Q: Which surface of the target, the CopG protein from Hyphomicrobium, does this 66-residue minibinder cover?

Target: MITRRKVVAGIGAASACFIASAAQPTRAAGESLPAVTLHKDPNCDCCTEWGKHIQAAGFEVHAIQSKSVKALKDTLGVPKDLAGCHTAIVDGYVIEGHVPPDALLRLLKERPEAIGLAVAGMPMGSPGMGGTPEEYDVTLFTRTSRQSFGRYRASTRIG

Starting binder: MTIEEKVKIMLKPLKKMKGPKSAKALFEWFLSEIRDENEDYFESKEGKKLYKEMKKEFKKIIKKKQ

A: It covers several strands, a neighbouring helix and the loops around them. The target's strands present Thr37, His39, His62, Ile64 and Ile89, and its helix presents Ala71, Leu72, Thr75 and Leu76. One target loop carries Ser66, Lys67 and Ser68, and another carries Asp91 and Gly92. All structures and outcomes here come from computation, and none from laboratory measurement.

Q: The first trial changes the binder's Glu33 to Arg. What happens?

A: It brings a large predicted loss. Glu33, in the binder's second helix, rests against the target's Ser66 and hydrogen bonds to the backbone of Lys67 and Ser68 and to the Ser68 side chain. With Arg, the binder has no reliable modelled position. Arg probably fails because it cannot accept those hydrogen bonds and brings positive charge near Lys67.

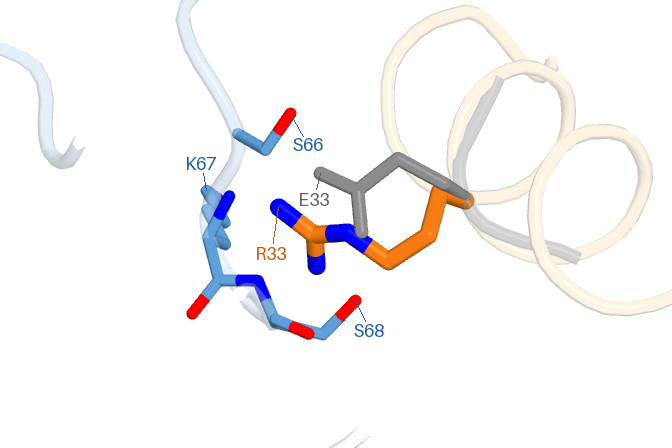
Glu33 to Arg, overlaid on the earlier design's pose beside the target's Ser66, Lys67 and Ser68, with the old side chain gray, the new one orange and target residues blue. These views use one predicted model apiece and draw its polar contacts as dashes; the text goes by what most predictions agree on, which may be fewer bonds.

Q: What about binder Glu37 to Ala?

A: The predicted loss is large. Glu37 lies in a binder loop and leans on the target's Lys67. Ala removes both its reach and its negative charge, either of which may matter beside a lysine, and the resulting complex is too uncertain to read.

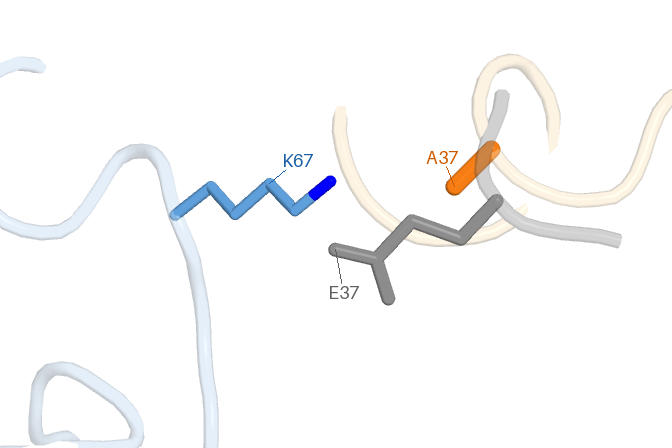
Glu37 to Ala, with the target's Lys67.

Q: And binder Glu37 to Asp?

A: That gives a predicted gain and becomes the working design. Asp keeps the contact with the target's Lys67 and adds a salt bridge to it. The charge is the same as before, so the shorter side chain seems to hold its carboxylate in a better place.

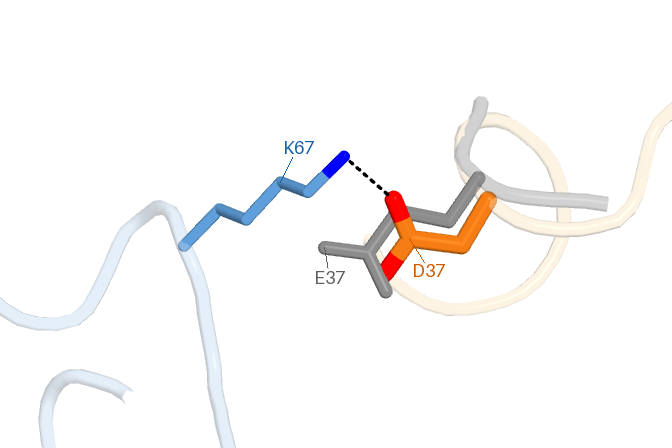
Glu37 to Asp, with the target's Lys67.

Q: How does binder Trp29 to Gln fare?

A: A large loss is predicted. From the second helix, Trp29 lies against the target's His39, Ser66, Ala71 and Leu72, and hydrogen bonds to the backbone and side chain of Ser68. Gln can form hydrogen bonds but lacks the broad ring, which may be why the variant finds no dependable placement.

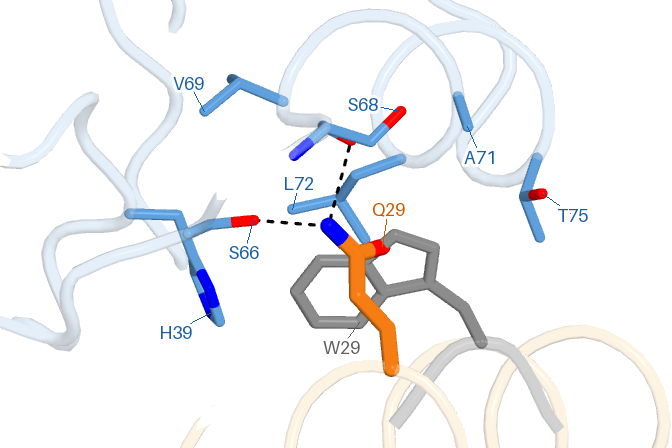
Trp29 to Gln, among the target's His39, Ser66, Ser68, Ala71 and Leu72.

Q: What follows from binder Lys18 to Trp?

A: A large predicted loss. Lys18, in the loop after the first helix, touches the target's Tyr93. Trp keeps that contact and also reaches Glu113, while the binder's Met17 settles against Gly92. Across the interface, however, binder Glu33 loses its hydrogen bond to the Ser68 backbone. The bulky ring may shift the binder, or the positive charge may be missed near Glu113. Added contacts alone do not make a better design.

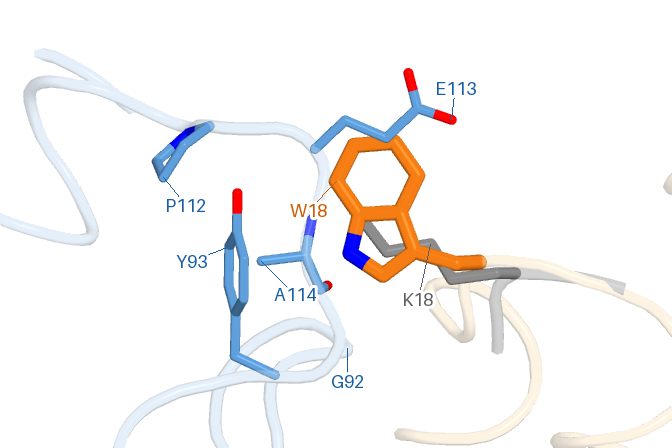
Lys18 to Trp, near the target's Gly92, Tyr93 and Glu113.

Q: What does binder Met17 to Gln do?

A: This change produces a large predicted loss. Met17, in the same loop, only grazes the target's Leu76, Ile89 and Gly92, yet with Gln the docking becomes uncertain. Such light contacts hardly explain the result, though a polar amide may sit poorly in these greasy surroundings.

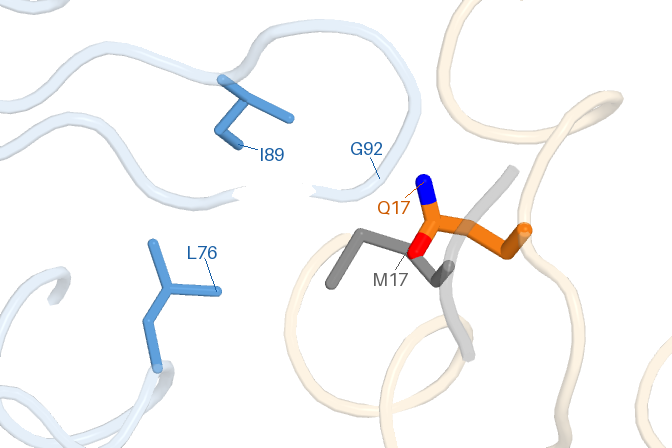
Met17 to Gln, overlaid on the earlier design's pose near the target's Leu76, Ile89 and Gly92.

Q: How about binder Glu33 to Phe?

A: The outcome is a large predicted loss, with no trustworthy arrangement of the two proteins. A phenyl ring cannot reproduce the hydrogen bonds that Glu makes to the target's Lys67 and Ser68. Since Phe is neutral, the trouble at this position seems to go beyond the positive charge of Arg.

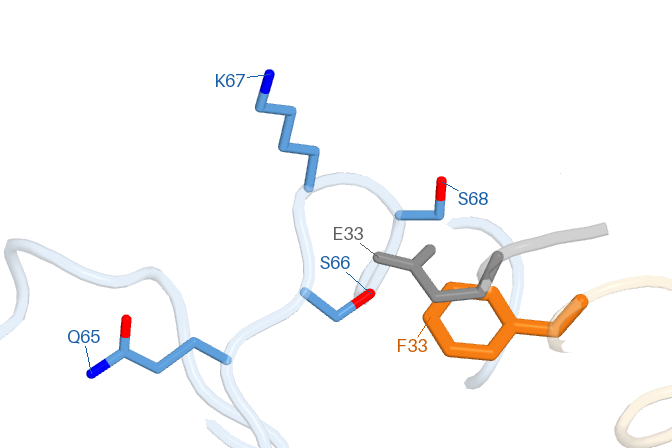
Glu33 to Phe, beside the target's Ser66, Lys67 and Ser68.

Q: And binder Ala25 to Val?

A: It comes out as a large predicted loss. Ala25, in the second helix, just brushes the target's Thr75, and the Val variant cannot be placed with confidence. The contacts leave the cause open. There may be no room for a branched side chain, and Val is also less suited to a helix than Ala.

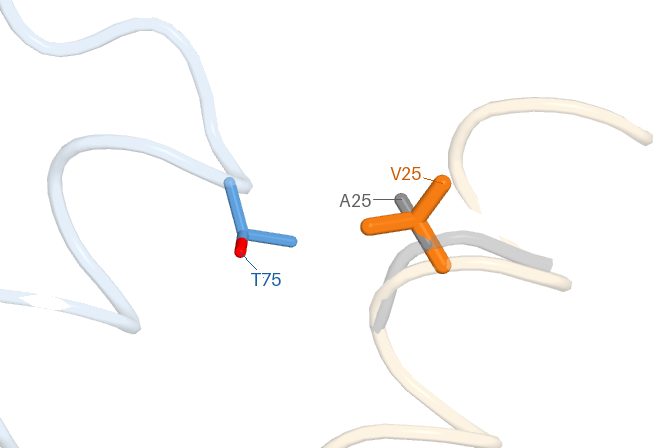
Ala25 to Val, with the target's Thr75.

Q: What comes of binder Ser22 to Met?

A: A large predicted gain, and Met22 joins Asp37 in the working design. Ser22, in the second helix, has no lasting contact with the target. Met reaches Leu76, and the binder's Met17 now rests on Gly92 as well. The long, flexible, nonpolar side chain probably covers a hydrophobic patch that Ser leaves open.

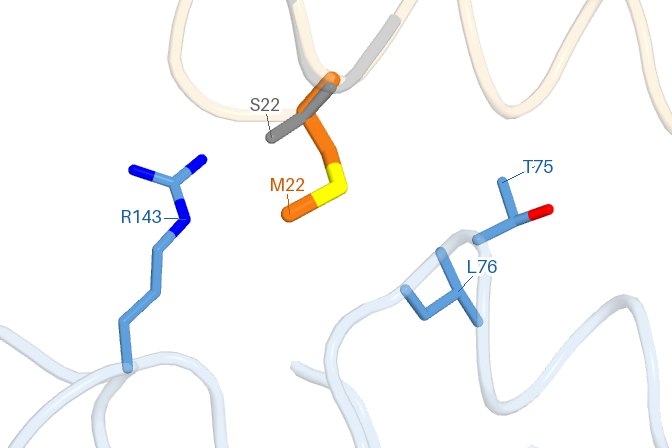
Ser22 to Met, near the target's Thr75, Leu76 and Arg143.

Q: What is the effect of binder Lys12 to Asp?

A: The prediction is essentially unchanged, so the working design keeps Lys12. Neither residue at this position in the first helix makes steady contact with the target, which probably explains why reversing the charge is tolerated. The binder's Leu26 picks up a contact with the target's Leu76, to no evident benefit.

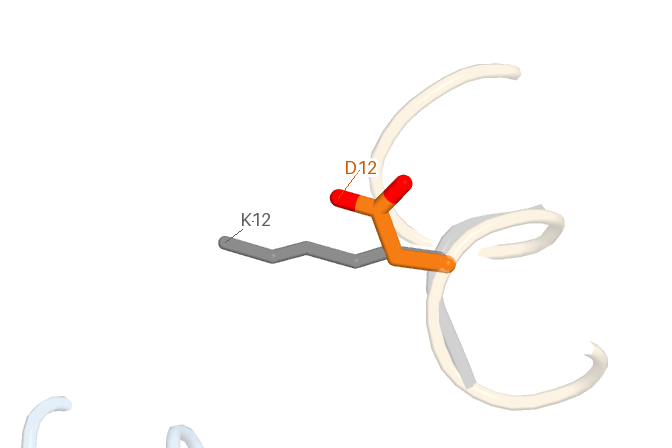
Lys12 to Asp, with no target residue near enough to be drawn.

Q: And binder Ile9 to Ser?

A: Here the predicted loss is large. Ile9 extends from the first helix onto the target's strands at His62 and Ile64. Ser is small and polar, so it likely leaves that surface uncovered, and no convincing complex emerges.

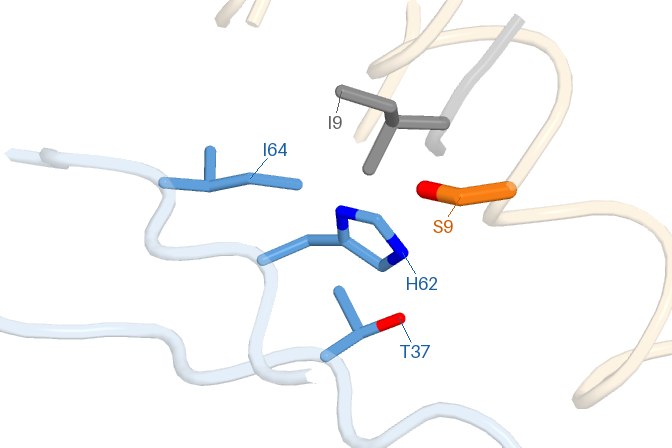
Ile9 to Ser, near the target's Thr37, His62 and Ile64.

Q: What does binder Trp29 to Gln do now that the working design carries Met22?

A: It again gives a large predicted loss, with the binder's position unresolved. The added packing on the target's Leu76 apparently cannot make up for removing the ring that spans His39, Ser66, Ala71 and Leu72.

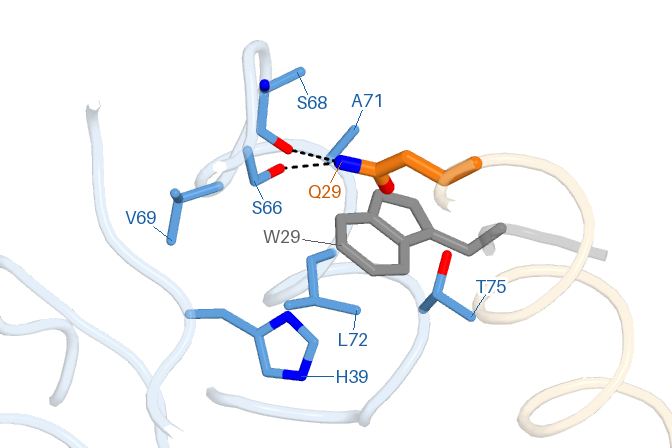
Trp29 to Gln in the design carrying Met22, among the target's His39, Ser66, Ser68, Ala71 and Leu72.

Q: How does binder Lys6 to Leu turn out?

A: It is a predicted loss. Lys6, in the first helix, lies against the target's Ile64. Leu does the same, while the binder's Met1 loses its contact with that residue. The contacts do not settle the cause, but the length or charged tip of Lys may offer something that Leu cannot.

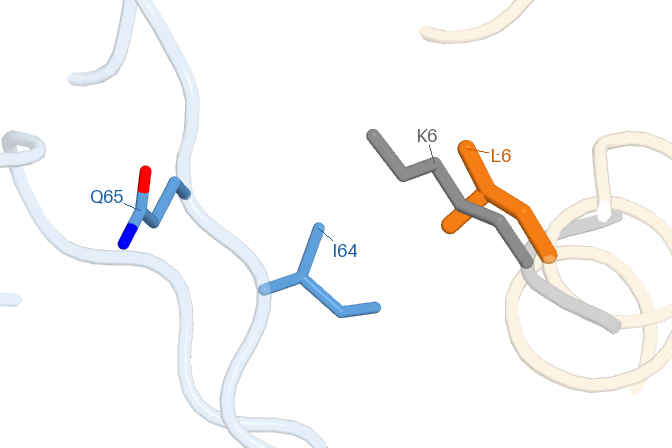
Lys6 to Leu, beside the target's Ile64 and Gln65.

Q: What about binder Leu26 to Ser?

A: A large predicted loss follows. Leu26, in the second helix, meets the target's Ile89 in a pairing of nonpolar side chains. Ser probably leaves a gap and puts a hydroxyl in a hydrophobic setting, and the modelled binding mode becomes unreliable.

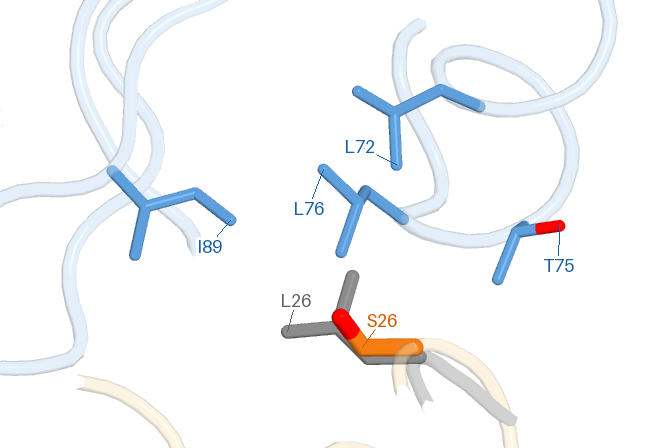
Leu26 to Ser, overlaid on the earlier design's pose near the target's Leu72, Leu76 and Ile89.

Q: And the binder's Lys64 to Glu?

A: The predicted result is about level, and the change is not carried forward. This position is in the binder's fourth helix, where neither Lys nor Glu has a steady partner on the target, so its charge appears to matter little.

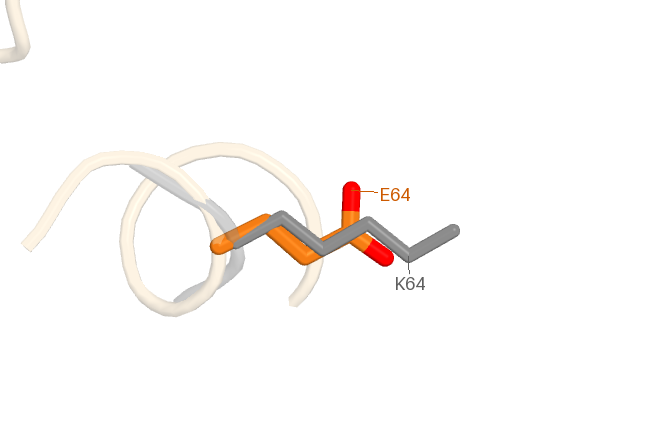
Binder Lys64 to Glu, with no target residue within drawing range.

Q: What happens with binder Glu33 to Val?

A: The change leads to a large predicted loss. Val is short and nonpolar, with nothing to replace the hydrogen bonds from Glu to the target's Lys67 and Ser68, and the binder has no well-defined place. Bulk is therefore unlikely to be the whole problem with Arg and Phe.

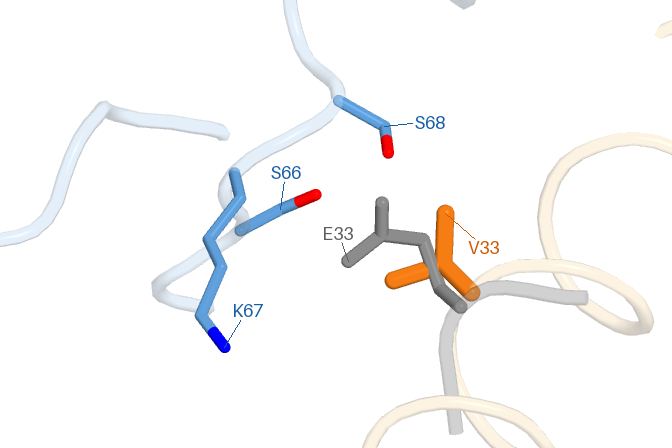
Glu33 to Val, beside the target's Ser66, Lys67 and Ser68.

Q: How does binder Met22 to Glu do?

A: It shows a large predicted loss. Met22 covers the target's Leu76, whereas the Glu variant yields no credible complex. Ser is polar and still allows docking, so the likely difficulty is a longer side chain carrying a charge onto a hydrophobic patch, even with the target's Arg143 nearby.

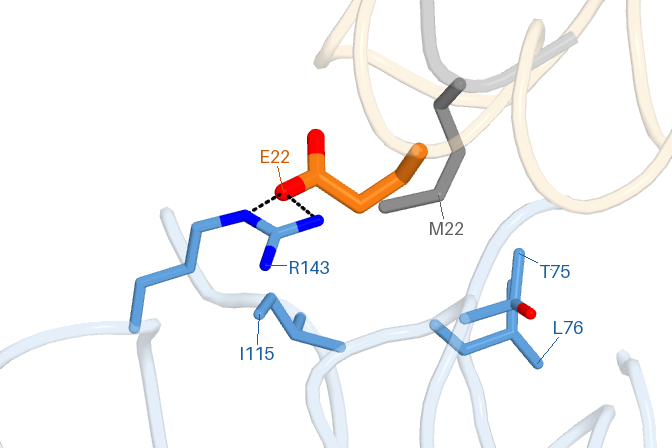
Met22 to Glu, near the target's Thr75, Leu76, Ile115 and Arg143.

Q: What about binder Lys16 to Ser?

A: This is a predicted gain, and Ser16 enters the working design. Lys16, at the end of the first helix, touches the target's Asp91 and forms a salt bridge with it. Ser gives up the bridge, stays against Asp91 and hydrogen bonds to the backbone of Gly92. Elsewhere, binder Met1, Met17 and Asp37 lose their packing on the target's Ile64, Gly92 and Lys67 respectively, though Asp37 keeps its salt bridge. A short hydrogen bond to the backbone may be worth more here than a flexible charge pair.

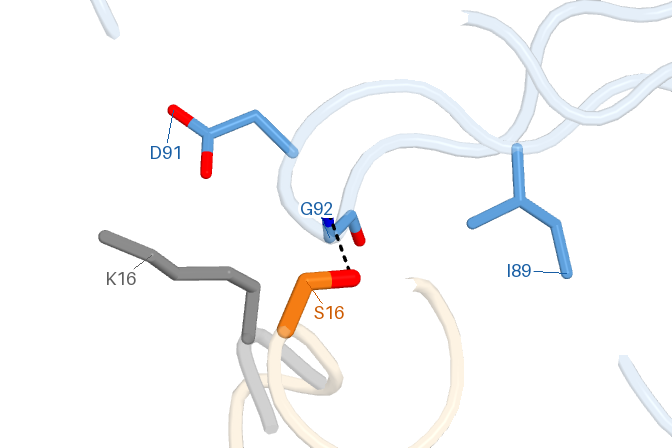
Lys16 to Ser, near the target's Ile89, Asp91 and Gly92.

Q: And binder Glu33 to Met?

A: The predicted loss is large. Met still rests on the target's Ser66, but the hydrogen bonds to Lys67 and Ser68 disappear, as does the salt bridge from binder Asp37 to Lys67. Met is close to Glu in length, which points to the carboxylate as the feature that all the replacements lack.

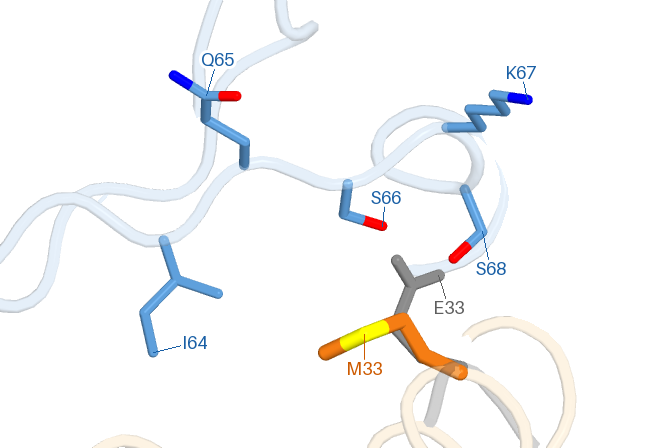
Glu33 to Met, beside the target's Ser66, Lys67 and Ser68.

Q: Which design is best overall?

A: The one that combines Glu37 to Asp, Ser22 to Met and Lys16 to Ser. It shows a large predicted gain over the start, and its interface is modelled with confidence.

Final binder: MTIEEKVKIMLKPLKSMKGPKMAKALFEWFLSEIRDDNEDYFESKEGKKLYKEMKKEFKKIIKKKQ

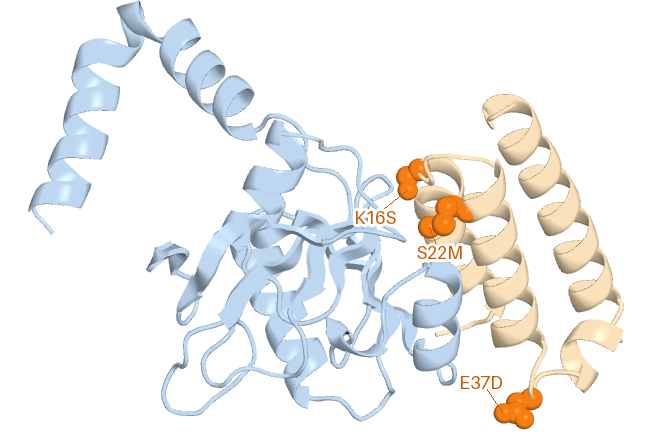
The whole final complex, with the target pale blue, the binder pale orange and the side chains that differ from the start as orange spheres.

Q: What does this target want from a binder?

A: The predictions favor a nonpolar centre with well-placed polar groups around it. At the centre, binder Trp29 spreads its ring over the target's His39, Ala71 and Leu72, while Ile9 covers His62 and Ile64, Leu26 meets Ile89 and Met22 reaches Leu76. Binder Met10 and Pro13 also lie on the strands, though neither is varied here.

On one side, the predictions favor Glu33 for hydrogen bonding to the target's Lys67 and Ser68, and the short acid Asp37 for pairing with Lys67. On the other, they favor the small Ser16 against the target's Gly92 backbone. They also favor keeping binder Lys6 and Lys18, which in the final model hydrogen bond to the backbone of the target's Gln65 and Ala114 respectively.

The changes to avoid are polar replacements at binder positions 9, 17, 26 and 29, an acid at 22, removal of the acid at 33 or 37, Val in place of Ala25, and the hydrophobic swaps of Lys6 to Leu and Lys18 to Trp. Reversing the charge at binder position 12 or 64, neither of which has steady contact with the target, makes little predicted difference.